User: Which surface does this minibinder cover on its target, the small subunit of bacterial exodeoxyribonuclease 7?

Target: MSTPTRSNNFEKSLADLEKIVAQLEQGDLSLDEAMQAFEQGVRLTRDCQQQLDSAEQKVRILLDESQSSAAGGPAE

Starting binder: SPLERYLRAVLEELAAWRRGFDPLFQQLVDDVAELGRMAADPSASPDDIEELVRQWRRELRRLVRELRKWRVIARKLQAVIVGLERMIARMRN

In silico complex, binder last:
């Protein structure tokens, strides 16, 4: 993870992708523009996959910590 | 515990999302790679290119919908993370 504000970059990139998809549906883009939009979408999706992997790993680490620390802990 | 049950539910929701999302993304990547090859081939039919672009457009719309679902799951995961951090902090006090 290169920046602490990665979720902000995701939201902006998703909004840009949504706009481009809407333009494609209306026939507003040339083939070259559509391919450039896809490249942006691929980068966004790879970032999303990396964020999911990191979040899932963080959940597992925290869960292991709570279970190790809470052996015989409060009933919940 | 309620937090552990919620965590399991969120992780199952994430797993279900991945099962639908990963094939869609792979299909989109493959189709755009084919489009790139066809656009570079002077013998490629314009009708075939146009049909692939229409299919790619539909797939890209589906991708956007799935990424919106990802936002919901990501917010749930963040809430679980905060809850776990608070629980660990209470056990130290």
């Amino acid at each position: 993870m290169s920046t602490p504000t990665r979720s902000n970059n995701f939201e902006k990139s998703l909004a840009d992708l949504e706009k481009i998809v809407a333009q494609l549906e209306q026939g507003d883009l040339s083939l070259d523009e559509a391919m450039q939009a896809f490249e942006q979408g691929v980068r966004l999706t790879r970032d999303c996959q990396q964020q999911l992997d990191s979040a899932e790993q963080k959940v597992r680490i925290l869960l292991d910590e709570s279970q190790s620390s809470a052996a015989g802990g409060p009933a919940e | 515990s309620p937090l552990e049950r919620y965590l399991r539910a969120v992780l199952e929701e994430l797993a279900a999302w991945r099962r639908g999302f990963d094939p869609l993304f792979q299909q989109l990547v493959d189709d755009v790679a084919e489009l790139g090859r066809m656009a570079a081939d002077p013998s490629a039919s314009p009708d075939d290119i146009e049909e692939l672009v229409r299919q790619w457009r539909r797939e890209l719309r589906r991708l956007v919908r799935e990424l919106r679902k990802w936002r919901v799951i990501a917010r749930k995961l963040q809430a679980v993370i905060v809850g776990l951090e608070r629980m660990i902090a209470r056990m130290r006090n």

Expert: Its two helices cover a long, largely hydrophobic helical surface that includes target Leu14, Phe38, Leu52 and Leu62 and is bordered by acidic residues. All structures and outcomes here are computed predictions, with no binding measurements behind them. Each step mutates the binder and is compared with the baseline, the best design so far.

User: What happens with lysine in place of Glu4 and phenylalanine in place of Leu67?

Expert: The pair is predicted to be neutral, so the baseline stays. Lys4 reaches target Leu63 and Gln67, where glutamate has no stable contact. Position 67 trades target Leu14 and Cys48 for Leu17 and Thr45.

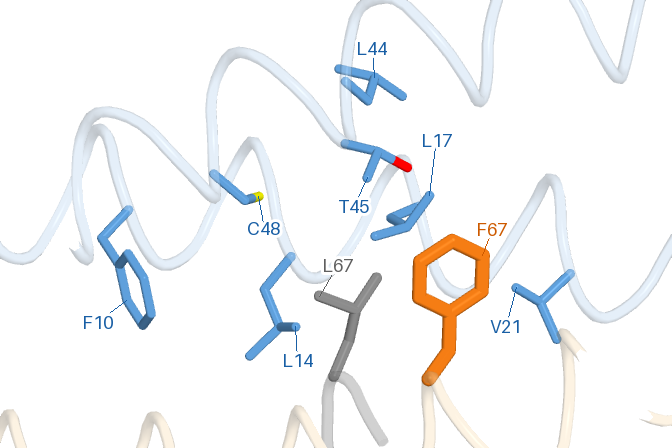
Phenylalanine (orange) in place of Leu67 (gray), with target residues including Leu14, Leu17, Thr45 and Cys48 in blue. The close-ups each come from a single predicted structure, whose polar contacts are dashed; the description keeps to bonds found in a majority of the models.

User: And threonine in place of Leu63, with asparagine in place of Arg68?

Expert: These are expected to make little difference and are not kept. Position 63 only grazes target Thr45 either way. Asn68 replaces the salt bridge to target Glu18 with a hydrogen bond, perhaps an adequate substitute.

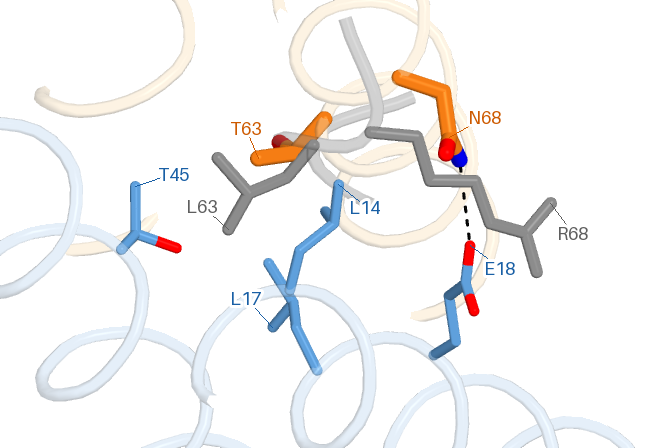
Threonine in place of Leu63 and asparagine in place of Arg68, with target Glu18 and Thr45.

User: What about valine in place of Phe25 and lysine in place of Leu84?

Expert: They are predicted to be harmless, leaving the baseline unchanged. Val25 keeps target Thr45 but loses Val42, while Lys84 keeps target Leu62 but loses Leu63. New packing elsewhere may compensate.

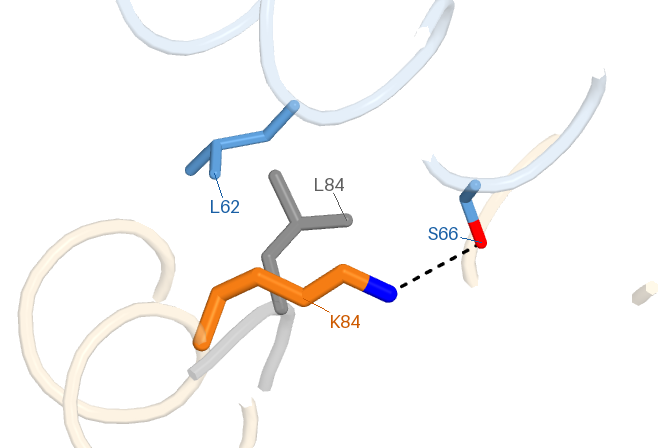
Lysine in place of Leu84 near target Leu62 and Ser66, with the old binder overlaid on the new pose.

User: Tyrosine in place of Glu4, with leucine in place of Ala74?

Expert: This far outperforms the baseline in silico, and both mutations carry forward. Neither old residue engages the target consistently. Tyr4 lies against target Leu63 and hydrogen-bonds to Ser66, while Leu74 brushes target Gln51 and Ala55. Added nonpolar surface may help, but the two contributions cannot be separated.

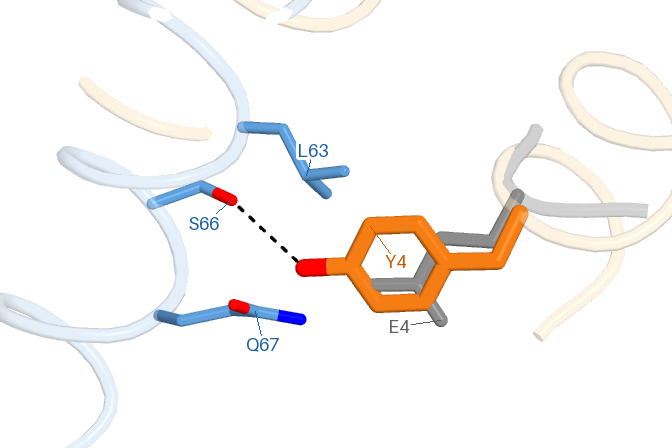
Tyrosine in place of Glu4, with target Leu63, Ser66 and Gln67.

User: How does leucine in place of Trp56 fare?

Expert: It is predicted to be beneficial and joins the baseline. Tryptophan touches target Ala34, Met35 and Phe38, whereas leucine touches only Phe38. Binder Phe21 and Phe25 gain contact with target Gln49, so the smaller side chain may let the helices settle better.

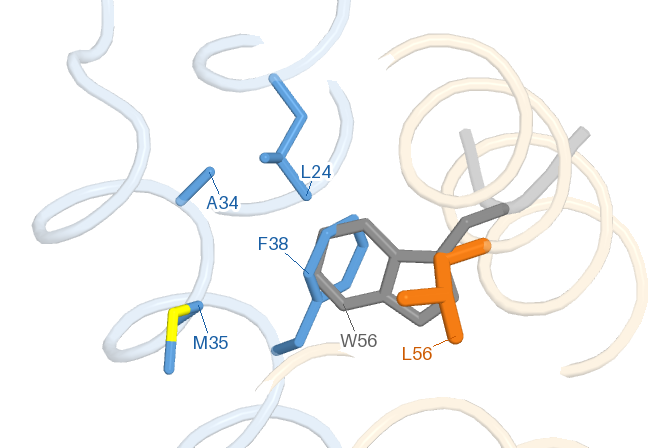
Leucine in place of Trp56, with target Ala34, Met35 and Phe38.

User: Tyrosine in place of Leu14, plus histidine in place of Arg68?

Expert: The predicted effect is neutral, and neither is kept. Tyr14 retains target Leu52 and Glu56 and adds a hydrogen bond to Asp53, but binder Arg18 loses its salt bridge to target Glu56. His68 touches target Leu14 and exchanges the Glu18 salt bridge for a hydrogen bond. Gains and losses may cancel.

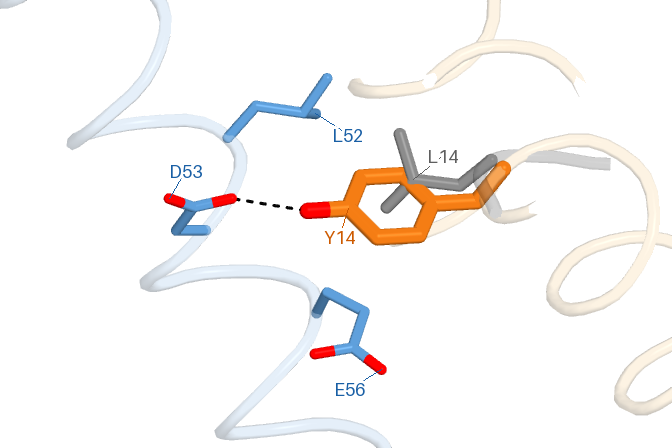
Tyrosine in place of binder Leu14, with target Leu52, Asp53 and Glu56.

User: What of aspartate in place of Phe25 and tyrosine in place of Leu77?

Expert: Together they are expected to hurt badly and are dropped. Phe25 covers target Val42, Thr45, Arg46 and Gln49, while aspartate only skims Thr45 and Gln49. Tyr77 loses leucine's contact with target Ala55. A short, charged side chain probably replaces a packed ring poorly, though either mutation could be responsible.

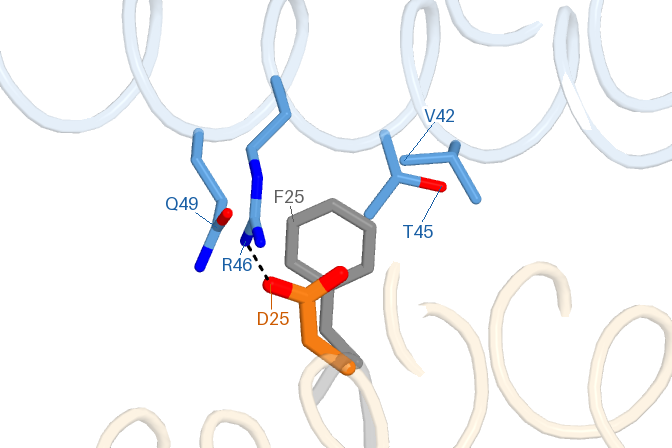
Aspartate in place of Phe25, with target Val42, Thr45, Arg46 and Gln49.

User: Alanine in place of Arg18?

Expert: This is predicted to be strongly deleterious, so arginine stays. Its salt bridges to target Asp53 and Glu56 vanish, and no other contact changes. That suggests this acidic patch needs a long, positively charged partner.

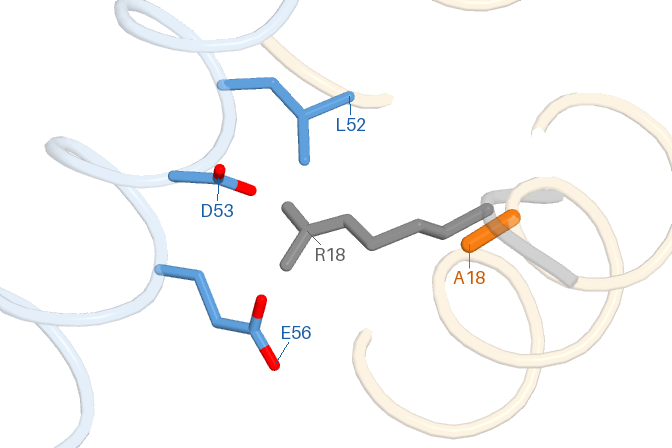
Alanine in place of Arg18, with target Leu52, Asp53 and Glu56.

User: And threonine in place of Met87?

Expert: It is expected neither to help nor to hurt, and the baseline stands. Methionine only grazes target Ser66, so little seems lost when threonine makes no lasting contact.

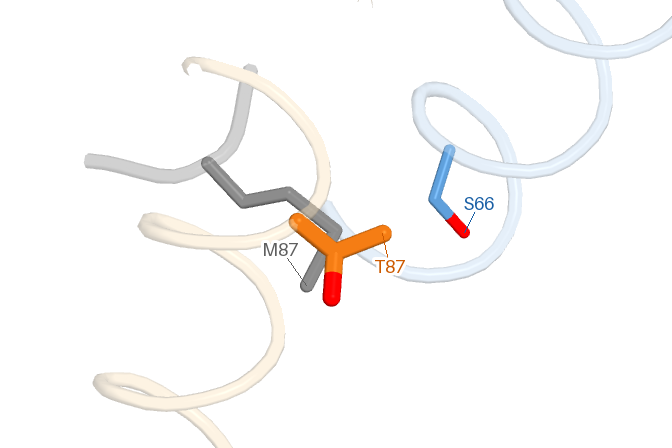
Threonine in place of Met87, with target Ser66.

User: What does phenylalanine in place of Leu56 do?

Expert: It underperforms by a wide margin in silico, so leucine remains. The ring keeps target Phe38 and adds Ala34, but binder Leu28 and Val29 lose target Val42, and binder Phe25 loses target Gln49. As with tryptophan, aromatic bulk may disturb neighboring packing.

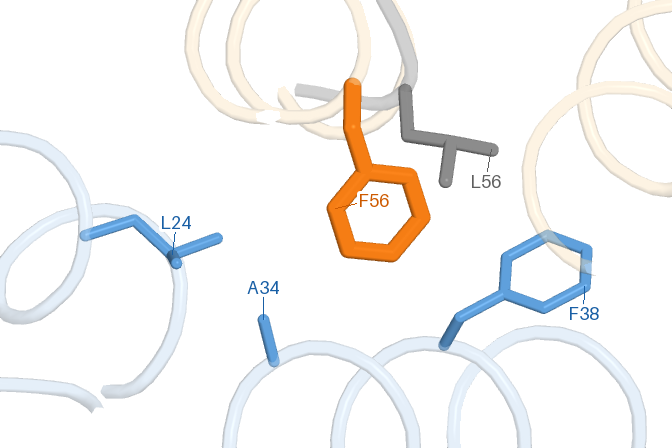
Phenylalanine in place of Leu56, with target Leu24, Ala34 and Phe38.

User: Serine in place of Ile81, with tryptophan in place of Leu84?

Expert: The step is predicted to be harmless but is not carried forward. Ile81 touches target Ala55, Lys58, Val59 and Leu62, and Leu84 touches target Leu62 and Leu63. Neither replacement holds a contact, so the contacts do not explain this tolerance.

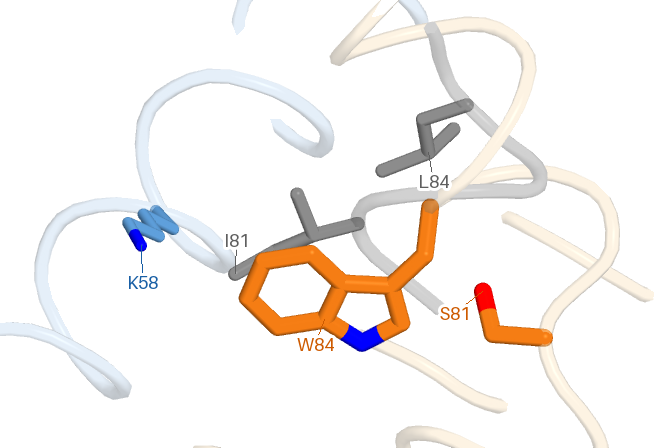
Serine in place of Ile81 and tryptophan in place of Leu84, with target Lys58 and the old binder overlaid on the new pose.

User: Isoleucine in place of Leu56?

Expert: That is predicted to be harmful, and leucine stays. Both isomers touch target Phe38, so the contacts offer no explanation. Isoleucine's branching near the backbone may suit this helical site less well.

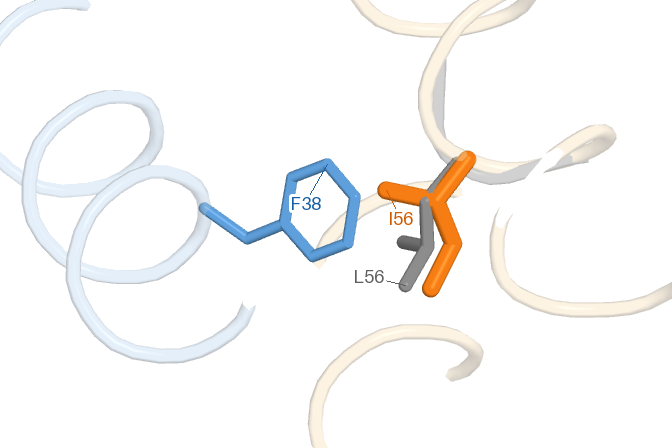
Isoleucine in place of Leu56, with target Phe38.

User: How about glutamate in place of Tyr4 and tyrosine in place of Arg57?

Expert: The pair outperforms the baseline in silico and replaces it. The restored Glu4 keeps target Leu63 but loses Pro74 and the Ser66 hydrogen bond. Position 57 keeps target Leu24 and trades Phe38 for Glu25, which loses its salt bridge to binder Arg61. The ring may fit this patch better, though neither mutation is tested alone.

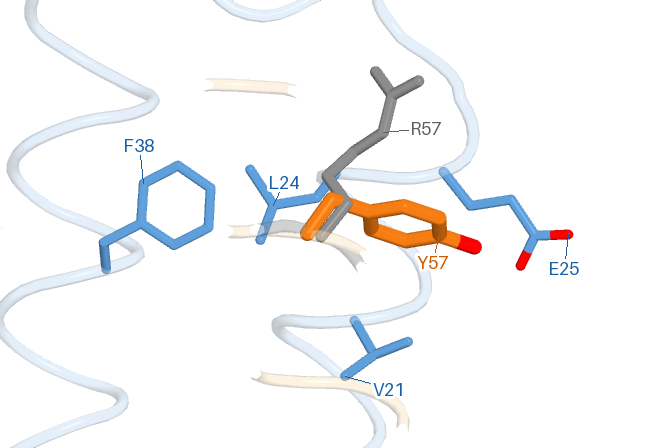
Tyrosine in place of Arg57, with target Leu24, Glu25 and Phe38.

User: Lysine in place of Tyr57, with tyrosine in place of Arg75?

Expert: These are expected to hurt and are set aside. Lys57 contacts target Leu24, including its backbone, and trades Glu25 for Phe38. Tyr75 forfeits a salt bridge to target Glu11. Losing that bridge or the ring at 57 may matter, even though binder Arg61 regains its bridge to target Glu25.

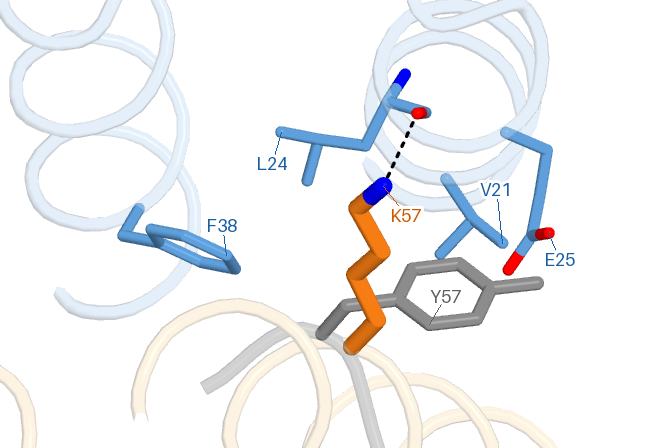
Lysine in place of Tyr57, with target Leu24, Glu25 and Phe38.

User: Proline in place of Phe25?

Expert: It is predicted to be very harmful, so phenylalanine remains. Proline keeps target Thr45 and Gln49 but loses Val42 and Arg46. It also tends to bend helices, which could explain why distant binder Leu11 loses target Glu56, Val59 and Arg60.

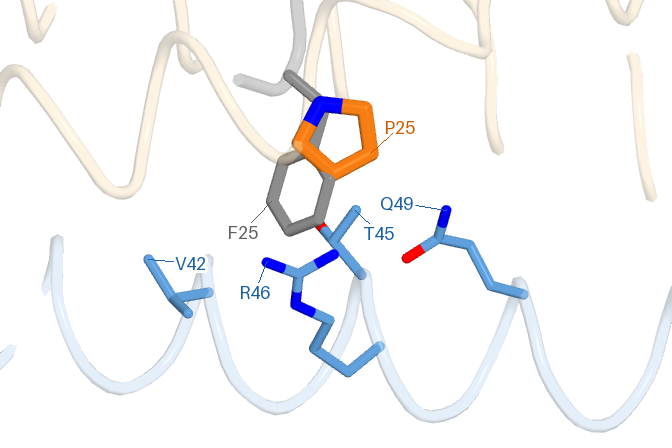
Proline in place of Phe25, with target Val42, Thr45, Arg46 and Gln49.

User: Phenylalanine in place of both Glu4 and Val53?

Expert: This underperforms in silico and is not kept. Phe4 adds target Pro74 to Leu63, and Phe53 adds target Leu24 and Ala34 to Phe38, while binder Ala39 loses target Met35. Crowding near target Phe38 is plausible, but neither mutation is isolated.

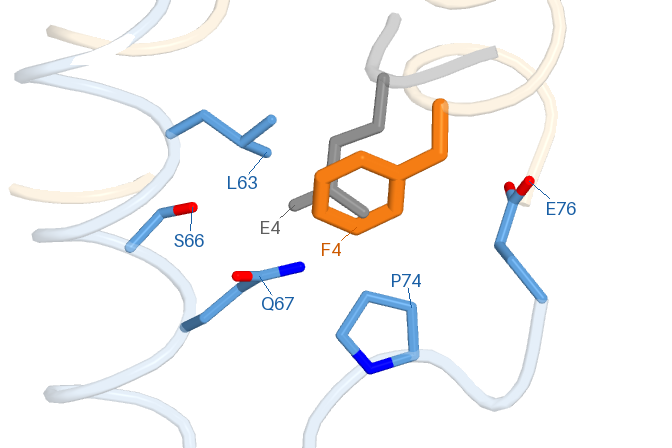
Phenylalanine in place of Glu4, with target Leu63, Ser66 and Pro74.

User: Which design is best overall, and what does this target want?

Expert: The best design is: SPLERYLRAVLEELAAWRRGFDPLFQQLVDDVAELGRMAADPSASPDDIEELVRQLYRELRRLVRELRKWRVILRKLQAVIVGLERMIARMRN

It carries leucine in place of Trp56, tyrosine in place of Arg57 and leucine in place of Ala74. It far outperforms the start in silico, with a confidently predicted interface.

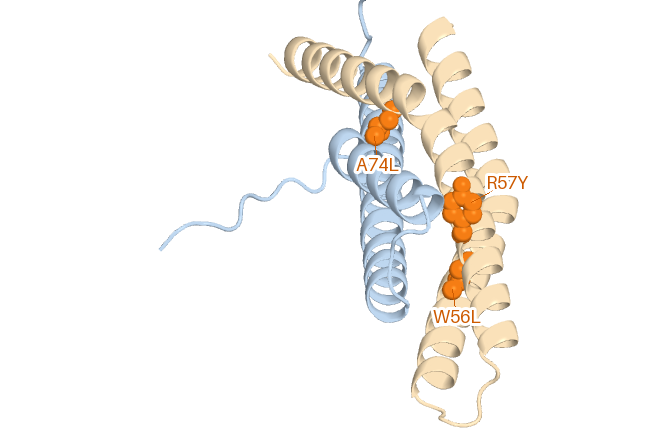
The final complex, with the target pale blue, the binder pale orange and side chains that differ from the start as orange spheres.

The predictions most clearly favor binder Arg18 against target Asp53 and Glu56, and binder Leu56 against target Phe38. They also favor a hydrophobic side chain at binder position 25, near target Val42 and Thr45, with phenylalanine retained and valine tolerated in one pairing.

Support from paired mutations is less direct for binder Tyr57 against target Leu24 and Glu25, binder Arg75 opposite target Glu11, and binder Leu74, which ends up against target Phe10 and Leu52. Binder positions 68, 81, 84 and 87 appear tolerant of the substitutions tried.

The predictions argue against removing the Arg18 side chain, placing aromatics or isoleucine at 56, and placing proline, or possibly aspartate, at 25. They favor side chains that fit without disturbing the rest of the interface over those that simply touch more of the target.